The target is a nitroreductase domain-containing protein from the Terrabacteria group.

Target sequence: MTYLDILDKRRSVYDLSSDLPLTHEQITALVEHVAEASPSAFNMQSAQAVILFGAEHQALWDIVTETLRARVPAEKFAPTQEKLAGFARGAGTVMFFEDDAVVERMKEQFPTYANAFDMFAAHGLGILQGNVWNAFAERGMGANLQHYNPLIDEGVRERWQLPETWRLVSQMVFGTPVTLPEPKEKIPGNQRVRVFG

Starting minibinder, the first parent sequence: QTLYLEDEDDEGTYFLIDIDEEGNATFIMKGSEDGEAASMDFPPEITEEITSMAQAILSGEENAEELKKELVKLLKEAFKNYSF

Predicted complex (target, then binder):
Amino acid sequence: MTYLDILDKRRSVYDLSSDLPLTHEQITALVEHVAEASPSAFNMQSAQAVILFGAEHQALWDIVTETLRARVPAEKFAPTQEKLAGFARGAGTVMFFEDDAVVERMKEQFPTYANAFDMFAAHGLGILQGNVWNAFAERGMGANLQHYNPLIDEGVRERWQLPETWRLVSQMVFGTPVTLPEPKEKIPGNQRVRVFG
Amino acid sequence: QTLYLEDEDDEGTYFLIDIDEEGNATFIMKGSEDGEAASMDFPPEITEEITSMAQAILSGEENAEELKKELVKLLKEAFKNYSF
Repeated sequence: MTYLDILDKRRSVYDLSSDLPLTHEQITALVEHVAEASPSAFNMQSAQAVILFGAEHQALWDIVTETLRARVPAEKFAPTQEKLAGFARGAGTVMFFEDDAVVERMKEQFPTYANAFDMFAAHGLGILQGNVWNAFAERGMGANLQHYNPLIDEGVRERWQLPETWRLVSQMVFGTPVTLPEPKEKIPGNQRVRVFG
Repeated sequence: QTLYLEDEDDEGTYFLIDIDEEGNATFIMKGSEDGEAASMDFPPEITEEITSMAQAILSGEENAEELKKELVKLLKEAFKNYSF
């Protein structure tokens, strides 16, 4: 499978089962490899990941469910509950963070570029998320990306005793696709890329 | 305090606004069928307007139903302009 074949294969897949074509150890090693290989401006490496399997994955979606239950009227909650149960049926979740202590240290070390480091951190996290997503797709897994932060940040940090400097950015649910999404319309690449020279 | 609002024109879309004891919005979230939730750093003018309308609704002002409709309109525009 070529790299471009992987890019074509990777989709936002929401209908996931908890079956996995890899062991938890293999998935962990895959994500670790991708994190080491993924670039960041100034080699800052501010993006962090936490992998949740099985009961820990369920605990995350319980936190999200109860956080929203406290805020959505009870008579309106069933559709939200059903949606969150759908994510919980997956095999696991990768939570992505920025370590703001790293970003702030870079601003102090390179004050001329201080205003750019938040953007550089966001670029690096985007690259890490994309690389993990593509790596999962290559190995026959599906995933989708969720953003229930910052609503769940306190519960997440307390549950897994994470550093206060780790700011939650996203939650990537993964598993084995049960149904594949419909193709999405794309702007032709030649309308997004121009050439001079 | 949390204000919950539905978009009457887009079933399955809702907004949550948490306001602290000092009257400041601690987060502003949009939820939908896709489960996308985003709290963006909106410009101060937009954040202040959202917060003021939310406080008026929560305090039970006479025109609360009209304010809810206007606030949903403001939130839809803000998230269209400042979300992923």

All structures and binding effects here are computed predictions that only experiments could confirm.

What happens with the binder changes Asp18→Lys and Phe84→Ala? Asp18, on strand 2, forms a salt bridge with target Arg71, and the terminal Phe84 rests against target His147.

Result: Computed binding goes down sharply, and the mutant cannot be placed reliably. Lysine may repel Arg71, while alanine offers less surface to His147; either could contribute.

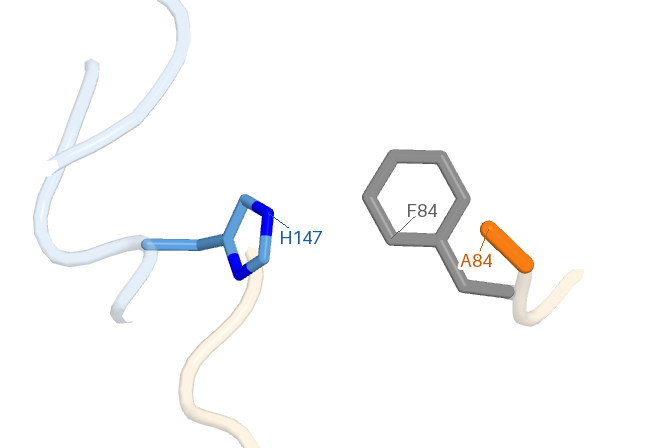
Phe84→Ala near target His147, overlaid on the parent's pose, with the old side chain gray, the new orange and target residues blue. Only one of the repeated predictions is pictured each time, with dashes for its possible hydrogen bonds; the discussion ignores those that don't recur across predictions.

How does a mutant with Glu36→Gly, Ala37→Thr and Ser39→Gly fare? On strand 4, Glu36 grazes target Gln146 and Ala37 lies against target Tyr148; loop residue Ser39 brushes target Pro150.

Result: It outperforms in silico and becomes the parent sequence. The Gly36 backbone hydrogen-bonds to target Gln146, Tyr148 and the His147 backbone, and binder Asp34 gains contacts too. Thr37 only skims His147, and Gly39 has no stable partner. Glycine may let the strand approach more closely, though its effect is not isolated.

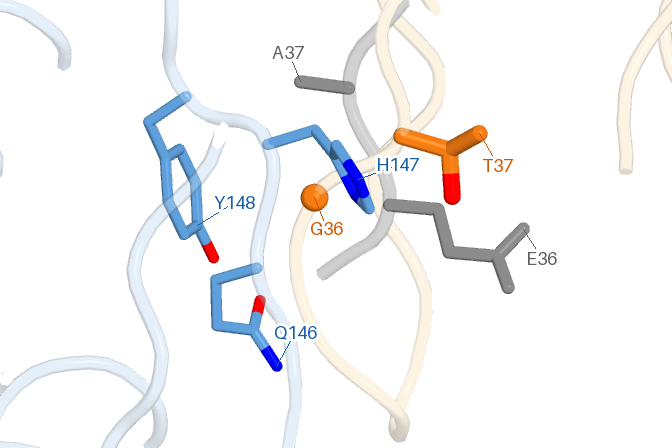
Glu36→Gly and Ala37→Thr with target Gln146, His147 and Tyr148.

What follows from Asp18→Tyr, Ser32→Leu and Asp41→Tyr? Asp18 pairs with target Arg71, Ser32 on strand 3 grazes target Lys83, and loop residue Asp41 has no lasting contact.

Result: Computed binding goes down. In a shifted pose, Tyr18 meets target Pro150 and Leu151, Leu32 brushes target Pro79, and Tyr41 engages target His147 and Asn149. These gains apparently fail to offset losses that include the salt bridges to target Arg71 and Lys76.

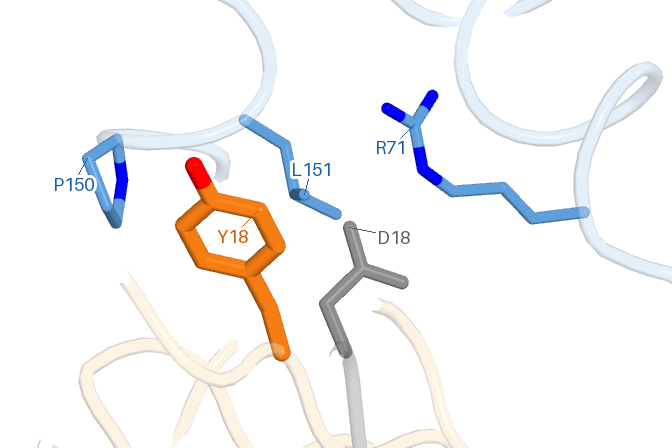
Asp18→Tyr with target Arg71, Pro150 and Leu151.

What do Tyr4→Met and Asp34→Gln do? Tyr4, on strand 1, covers target Val72, Pro73 and Lys76. Loop residue Asp34 sits against the target's Tyr14 and shares a backbone hydrogen bond with its Gln146.

Result: The mutant underperforms in silico. Met4 keeps only Pro73, and Gln34 merely brushes target Lys83. Losing both the broad ring and the loop's contacts probably explains the decline.

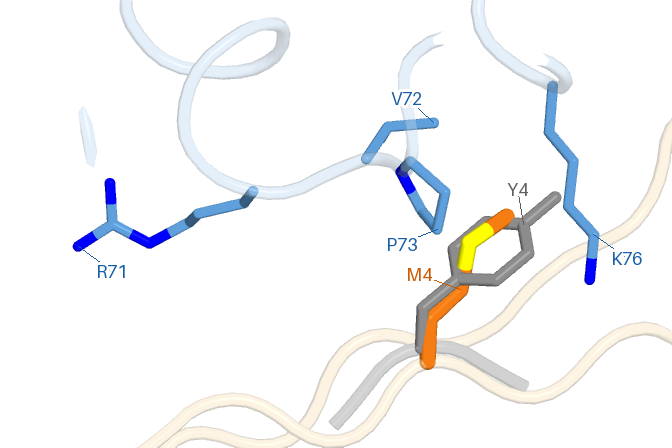
Tyr4→Met with target Arg71, Val72, Pro73 and Lys76.

Neither Glu21 nor Asp41, both in binder loops, touches the target consistently. What comes of Glu21→Gln with Asp41→Tyr?

Result: Computed binding goes down. Gln21 remains unengaged, Tyr41 skims target His147, and the pose shifts, taking binder Tyr4 off target Val72 and Lys76. Both mutants containing Tyr41 underperform, which casts suspicion on it without isolating it.

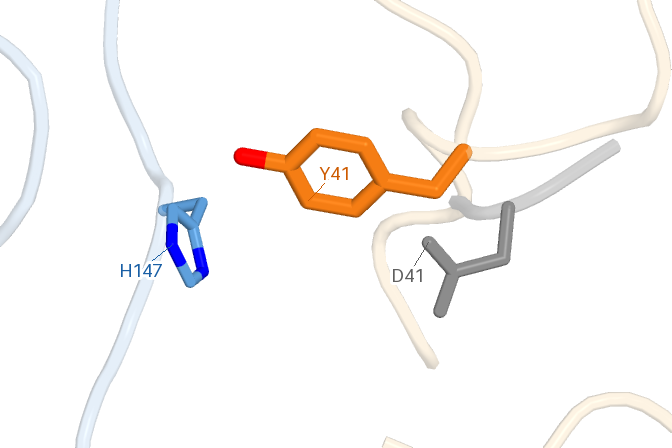
Asp41→Tyr near target His147, with the parent overlaid on the new pose.

How do Ala25→Ser and Ala38→Ser affect the design? Loop residue Ala25 has no regular partner, while Ala38 on strand 4 lightly touches target His147 and Asn149.

Result: Computed binding goes up, making this the parent sequence. Ser25 stays unengaged, Ser38 adds a faint contact with target Pro150, and binder Phe84 regains its packing against His147. These small differences do not clearly explain the gain.

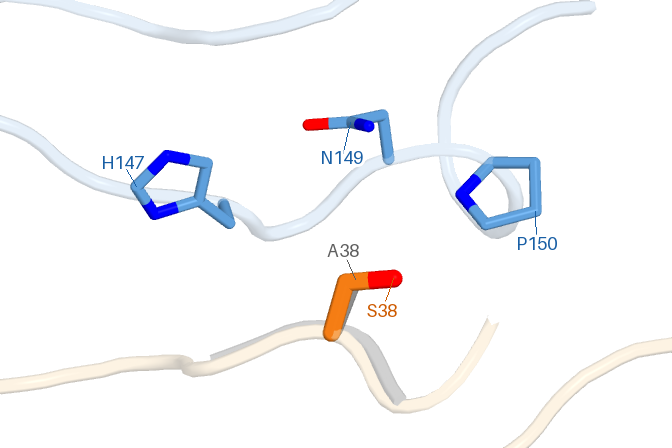
Ala38→Ser with target His147, Asn149 and Pro150.

What is the effect of Glu6→Asp with Phe84→His? Glu6, on strand 1, lies against target Lys76 in a salt bridge, and Phe84 leans on target His147.

Result: Computed binding is essentially unchanged, and the parent sequence stays. Asp6 preserves both interactions, presumably because it keeps the negative charge. His84 only grazes His147, suggesting that close packing here is dispensable.

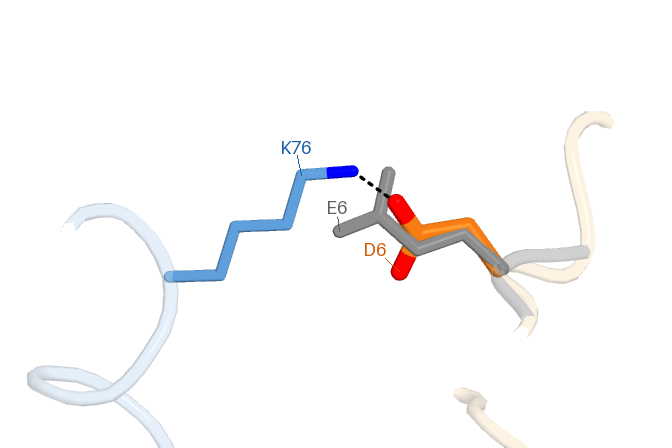
Glu6→Asp beside target Lys76.

What if Asp18→Tyr accompanies Met40→Val? Asp18 still bridges to target Arg71, and loop residue Met40 rests on target Pro150.

Result: This mutant outperforms in silico and is carried forward as the parent sequence. The pose shifts, with Tyr18 on target Pro150 and Leu151 and Val40 against target His147. Binder Thr2 hydrogen-bonds to Arg71 and binder Tyr14 meets target Val72 and Lys76, while the Asp18 and Glu6 salt bridges disappear. A ring plausibly suits the nonpolar proline and leucine, but Tyr18 also appears in an earlier underperforming mutant, so its companions seem to matter.

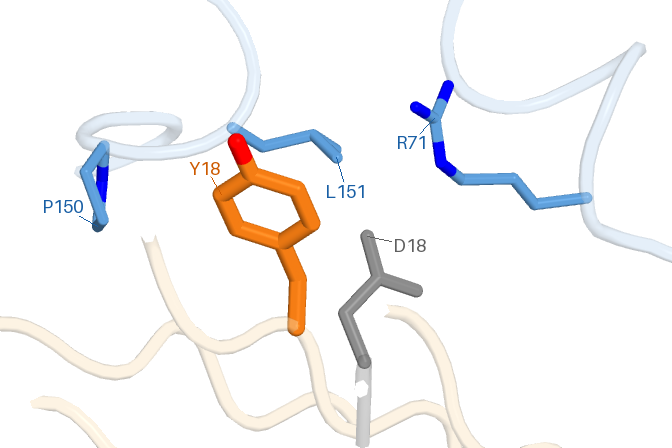
Asp18→Tyr alongside target Arg71, Pro150 and Leu151.

How does the binder respond to the loop changes Glu33→Ala and Gly35→Ala? Both old residues brush target Pro79, and Gly35 also skims target Thr80 and Lys83.

Result: Computed binding goes down steeply. The alanines keep most of those light contacts, but binder Gly36 loses a backbone hydrogen bond to Thr80, its partner in the parent's shifted pose, and Val40 leaves target His147. The loop may need glycine's flexibility, glutamate's charge, or both.

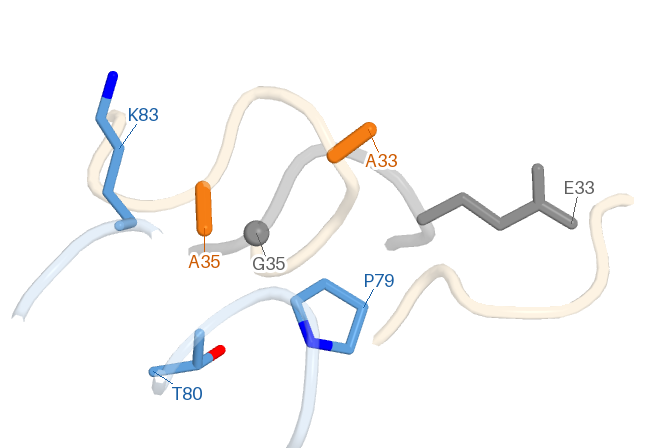
Gly35→Ala and Glu33→Ala with target Pro79, Thr80 and Lys83.

What about Ser25→Thr with Phe27→Pro? Ser25 now sits against target Pro150, and Phe27 on strand 3 nestles among target Leu68, Tyr148 and Leu151.

Result: In silico, the mutant underperforms by a wide margin. The pose moves, Thr25 disengages, Pro27 contacts Pro150 and Leu151, and binder Tyr14 and Tyr18 lose packing. Proline is a plausible cause, since it removes the aromatic ring and tends to disrupt strands.

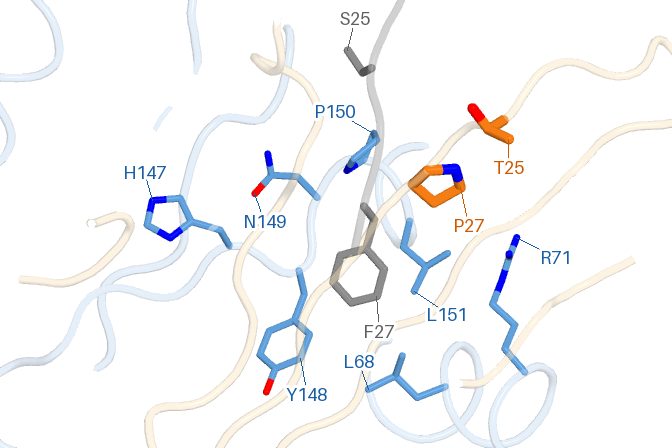
Phe27→Pro and Ser25→Thr among target residues including Leu68, Tyr148, Pro150 and Leu151.

Where do Tyr4→Lys and Tyr14→Asn lead? Tyr4 rests on target Pro73, while binder Tyr14, on strand 2, lies against target Val72 and Lys76 and hydrogen-bonds to target Thr80.

Result: Computed binding goes far down, with no dependable pose. Asparagine is probably too short to replace the ring's contacts, and Lys4 may be repelled by target Arg71 and Lys76.

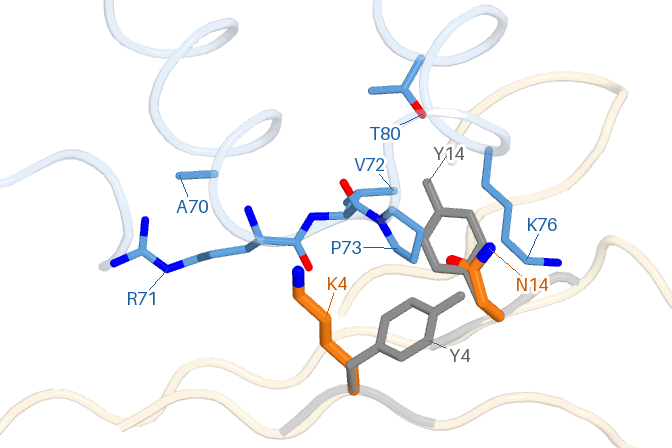
Tyr14→Asn and Tyr4→Lys overlaid on the parent's pose, near target Arg71, Val72, Pro73, Lys76 and Thr80.

How does a mutant with the loop changes Gly12→Arg and Glu33→Tyr compare? Gly12 grazes target Lys76, and Glu33 skims target Pro79.

Result: It underperforms in silico. Arg12 finds no stable partner, and Tyr33 still only brushes Pro79. Binder Glu6 regains its salt bridge, but Phe27 loses target Leu68 and Gly36 its bond to target Thr80. A less negative binder may be a poorer match for the nearby target lysines.

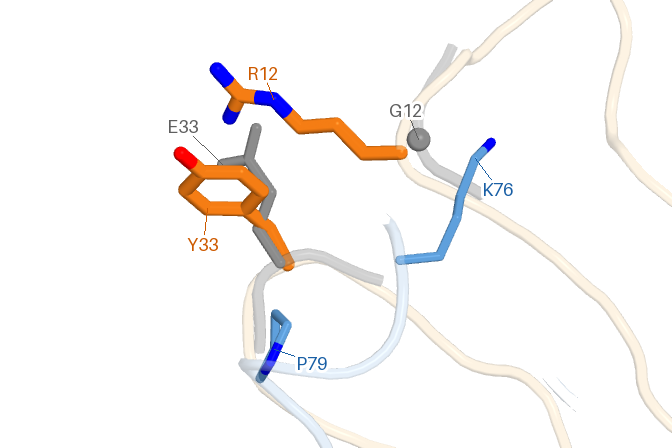
Glu33→Tyr and Gly12→Arg with target Lys76 and Pro79.

What do Tyr18→Phe, Ser25→Val and Gly36→Gln do together? Tyr18 covers target Pro150 and Leu151, Ser25 adjoins Pro150, and the Gly36 backbone hydrogen-bonds to target Thr80 and Lys83.

Result: Computed binding goes down greatly. Gln36 keeps the Lys83 bond and adds one to target Tyr148, but Phe18 retains only Leu151 and Val25 disengages. Binder Phe27 and Val40 also lose target Leu68 and His147, respectively. The scattered losses seem to outweigh glutamine's new contacts.

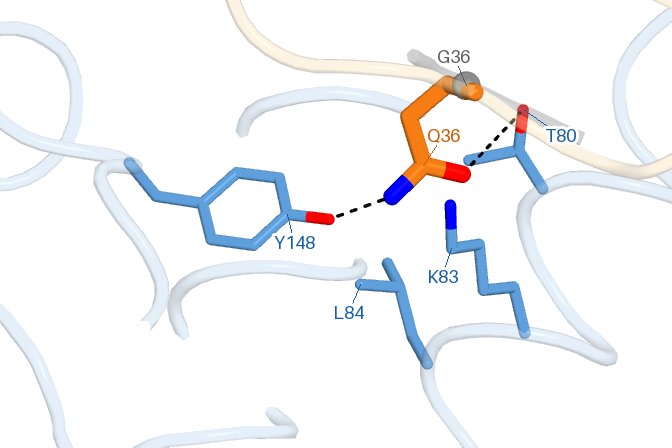
Gly36→Gln with target Thr80, Lys83, Leu84 and Tyr148.

Glu6 now only brushes target Lys76, and Asp34 skims target Pro79 and Lys83. What happens with Glu6→Trp and Asp34→Arg?

Result: The mutant heavily underperforms in silico. Trp6 leans on Lys76, while Arg34 reaches the target's Tyr14 and Gln146 but lies close to its Lys184. That meeting of positive charges may be costly, as may a pose shift that pulls binder Tyr18 and Ser25 off target Pro150.

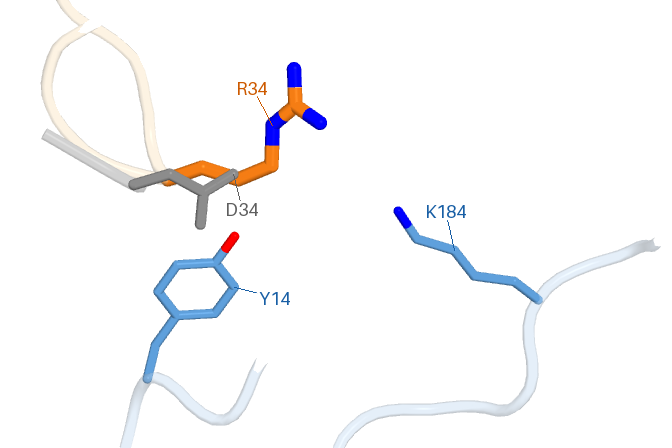
Asp34→Arg near target Tyr14 and Lys184, with the parent overlaid on the new pose.

How do Thr2→Asp and Glu33→Ile fare? Thr2, on strand 1, lies against target Arg71 and hydrogen-bonds to it; Glu33 grazes target Pro79.

Result: Computed binding goes down sharply, and no reliable pose is available to explain why. Aspartate might attract Arg71 yet fail to reproduce threonine's fit, or isoleucine might disturb the loop.

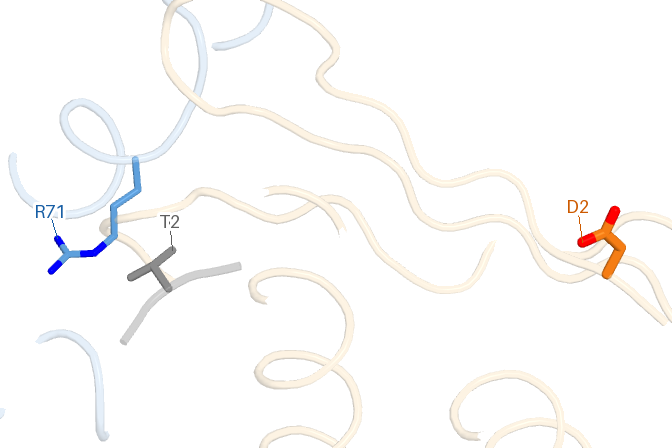
Thr2→Asp near target Arg71, overlaid on the parent's pose.

The best design combines Asp18→Tyr, Ala25→Ser, Glu36→Gly, Ala37→Thr, Ala38→Ser, Ser39→Gly and Met40→Val. It far outperforms the starting binder in silico, and its interface is predicted with confidence.

Final sequence: QTLYLEDEDDEGTYFLIYIDEEGNSTFIMKGSEDGGTSGVDFPPEITEEITSMAQAILSGEENAEELKKELVKLLKEAFKNYSF

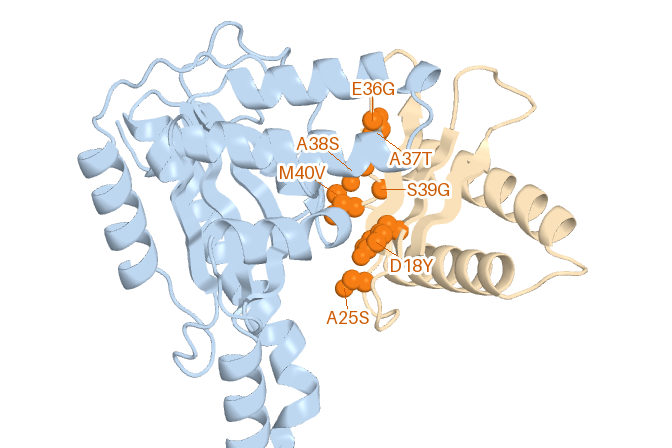
The final complex, with the target pale blue, the binder pale orange and side chains that differ from the start as orange spheres.

The predictions favor aromatic side chains on the binder's strands: Tyr4 against target Pro73, Tyr14 against target Val72 and Lys76 with a hydrogen bond to Thr80, Tyr18 over target Pro150 and Leu151, and Phe27 among target Leu68, Tyr148 and Leu151. Nonpolar Leu16, Met29 and Val40 add packing against target Arg71, Leu68 and His147, respectively. Small residues complete the interface, with Thr2 hydrogen-bonding to target Arg71, Ser25 fitting against target Pro150, and Gly36 offering its backbone to target Thr80 and Lys83.

The predictions disfavor removing the rings at binder positions 4, 14 and 27, enlarging Gly35 or Gly36, replacing Glu33, putting tyrosine at 41, or adding positive charge at 4, 12, 18 or 34, near the target's arginine and lysines. Because every mutant combines changes, these preferences are inferences, and the contribution of each residue remains uncertain.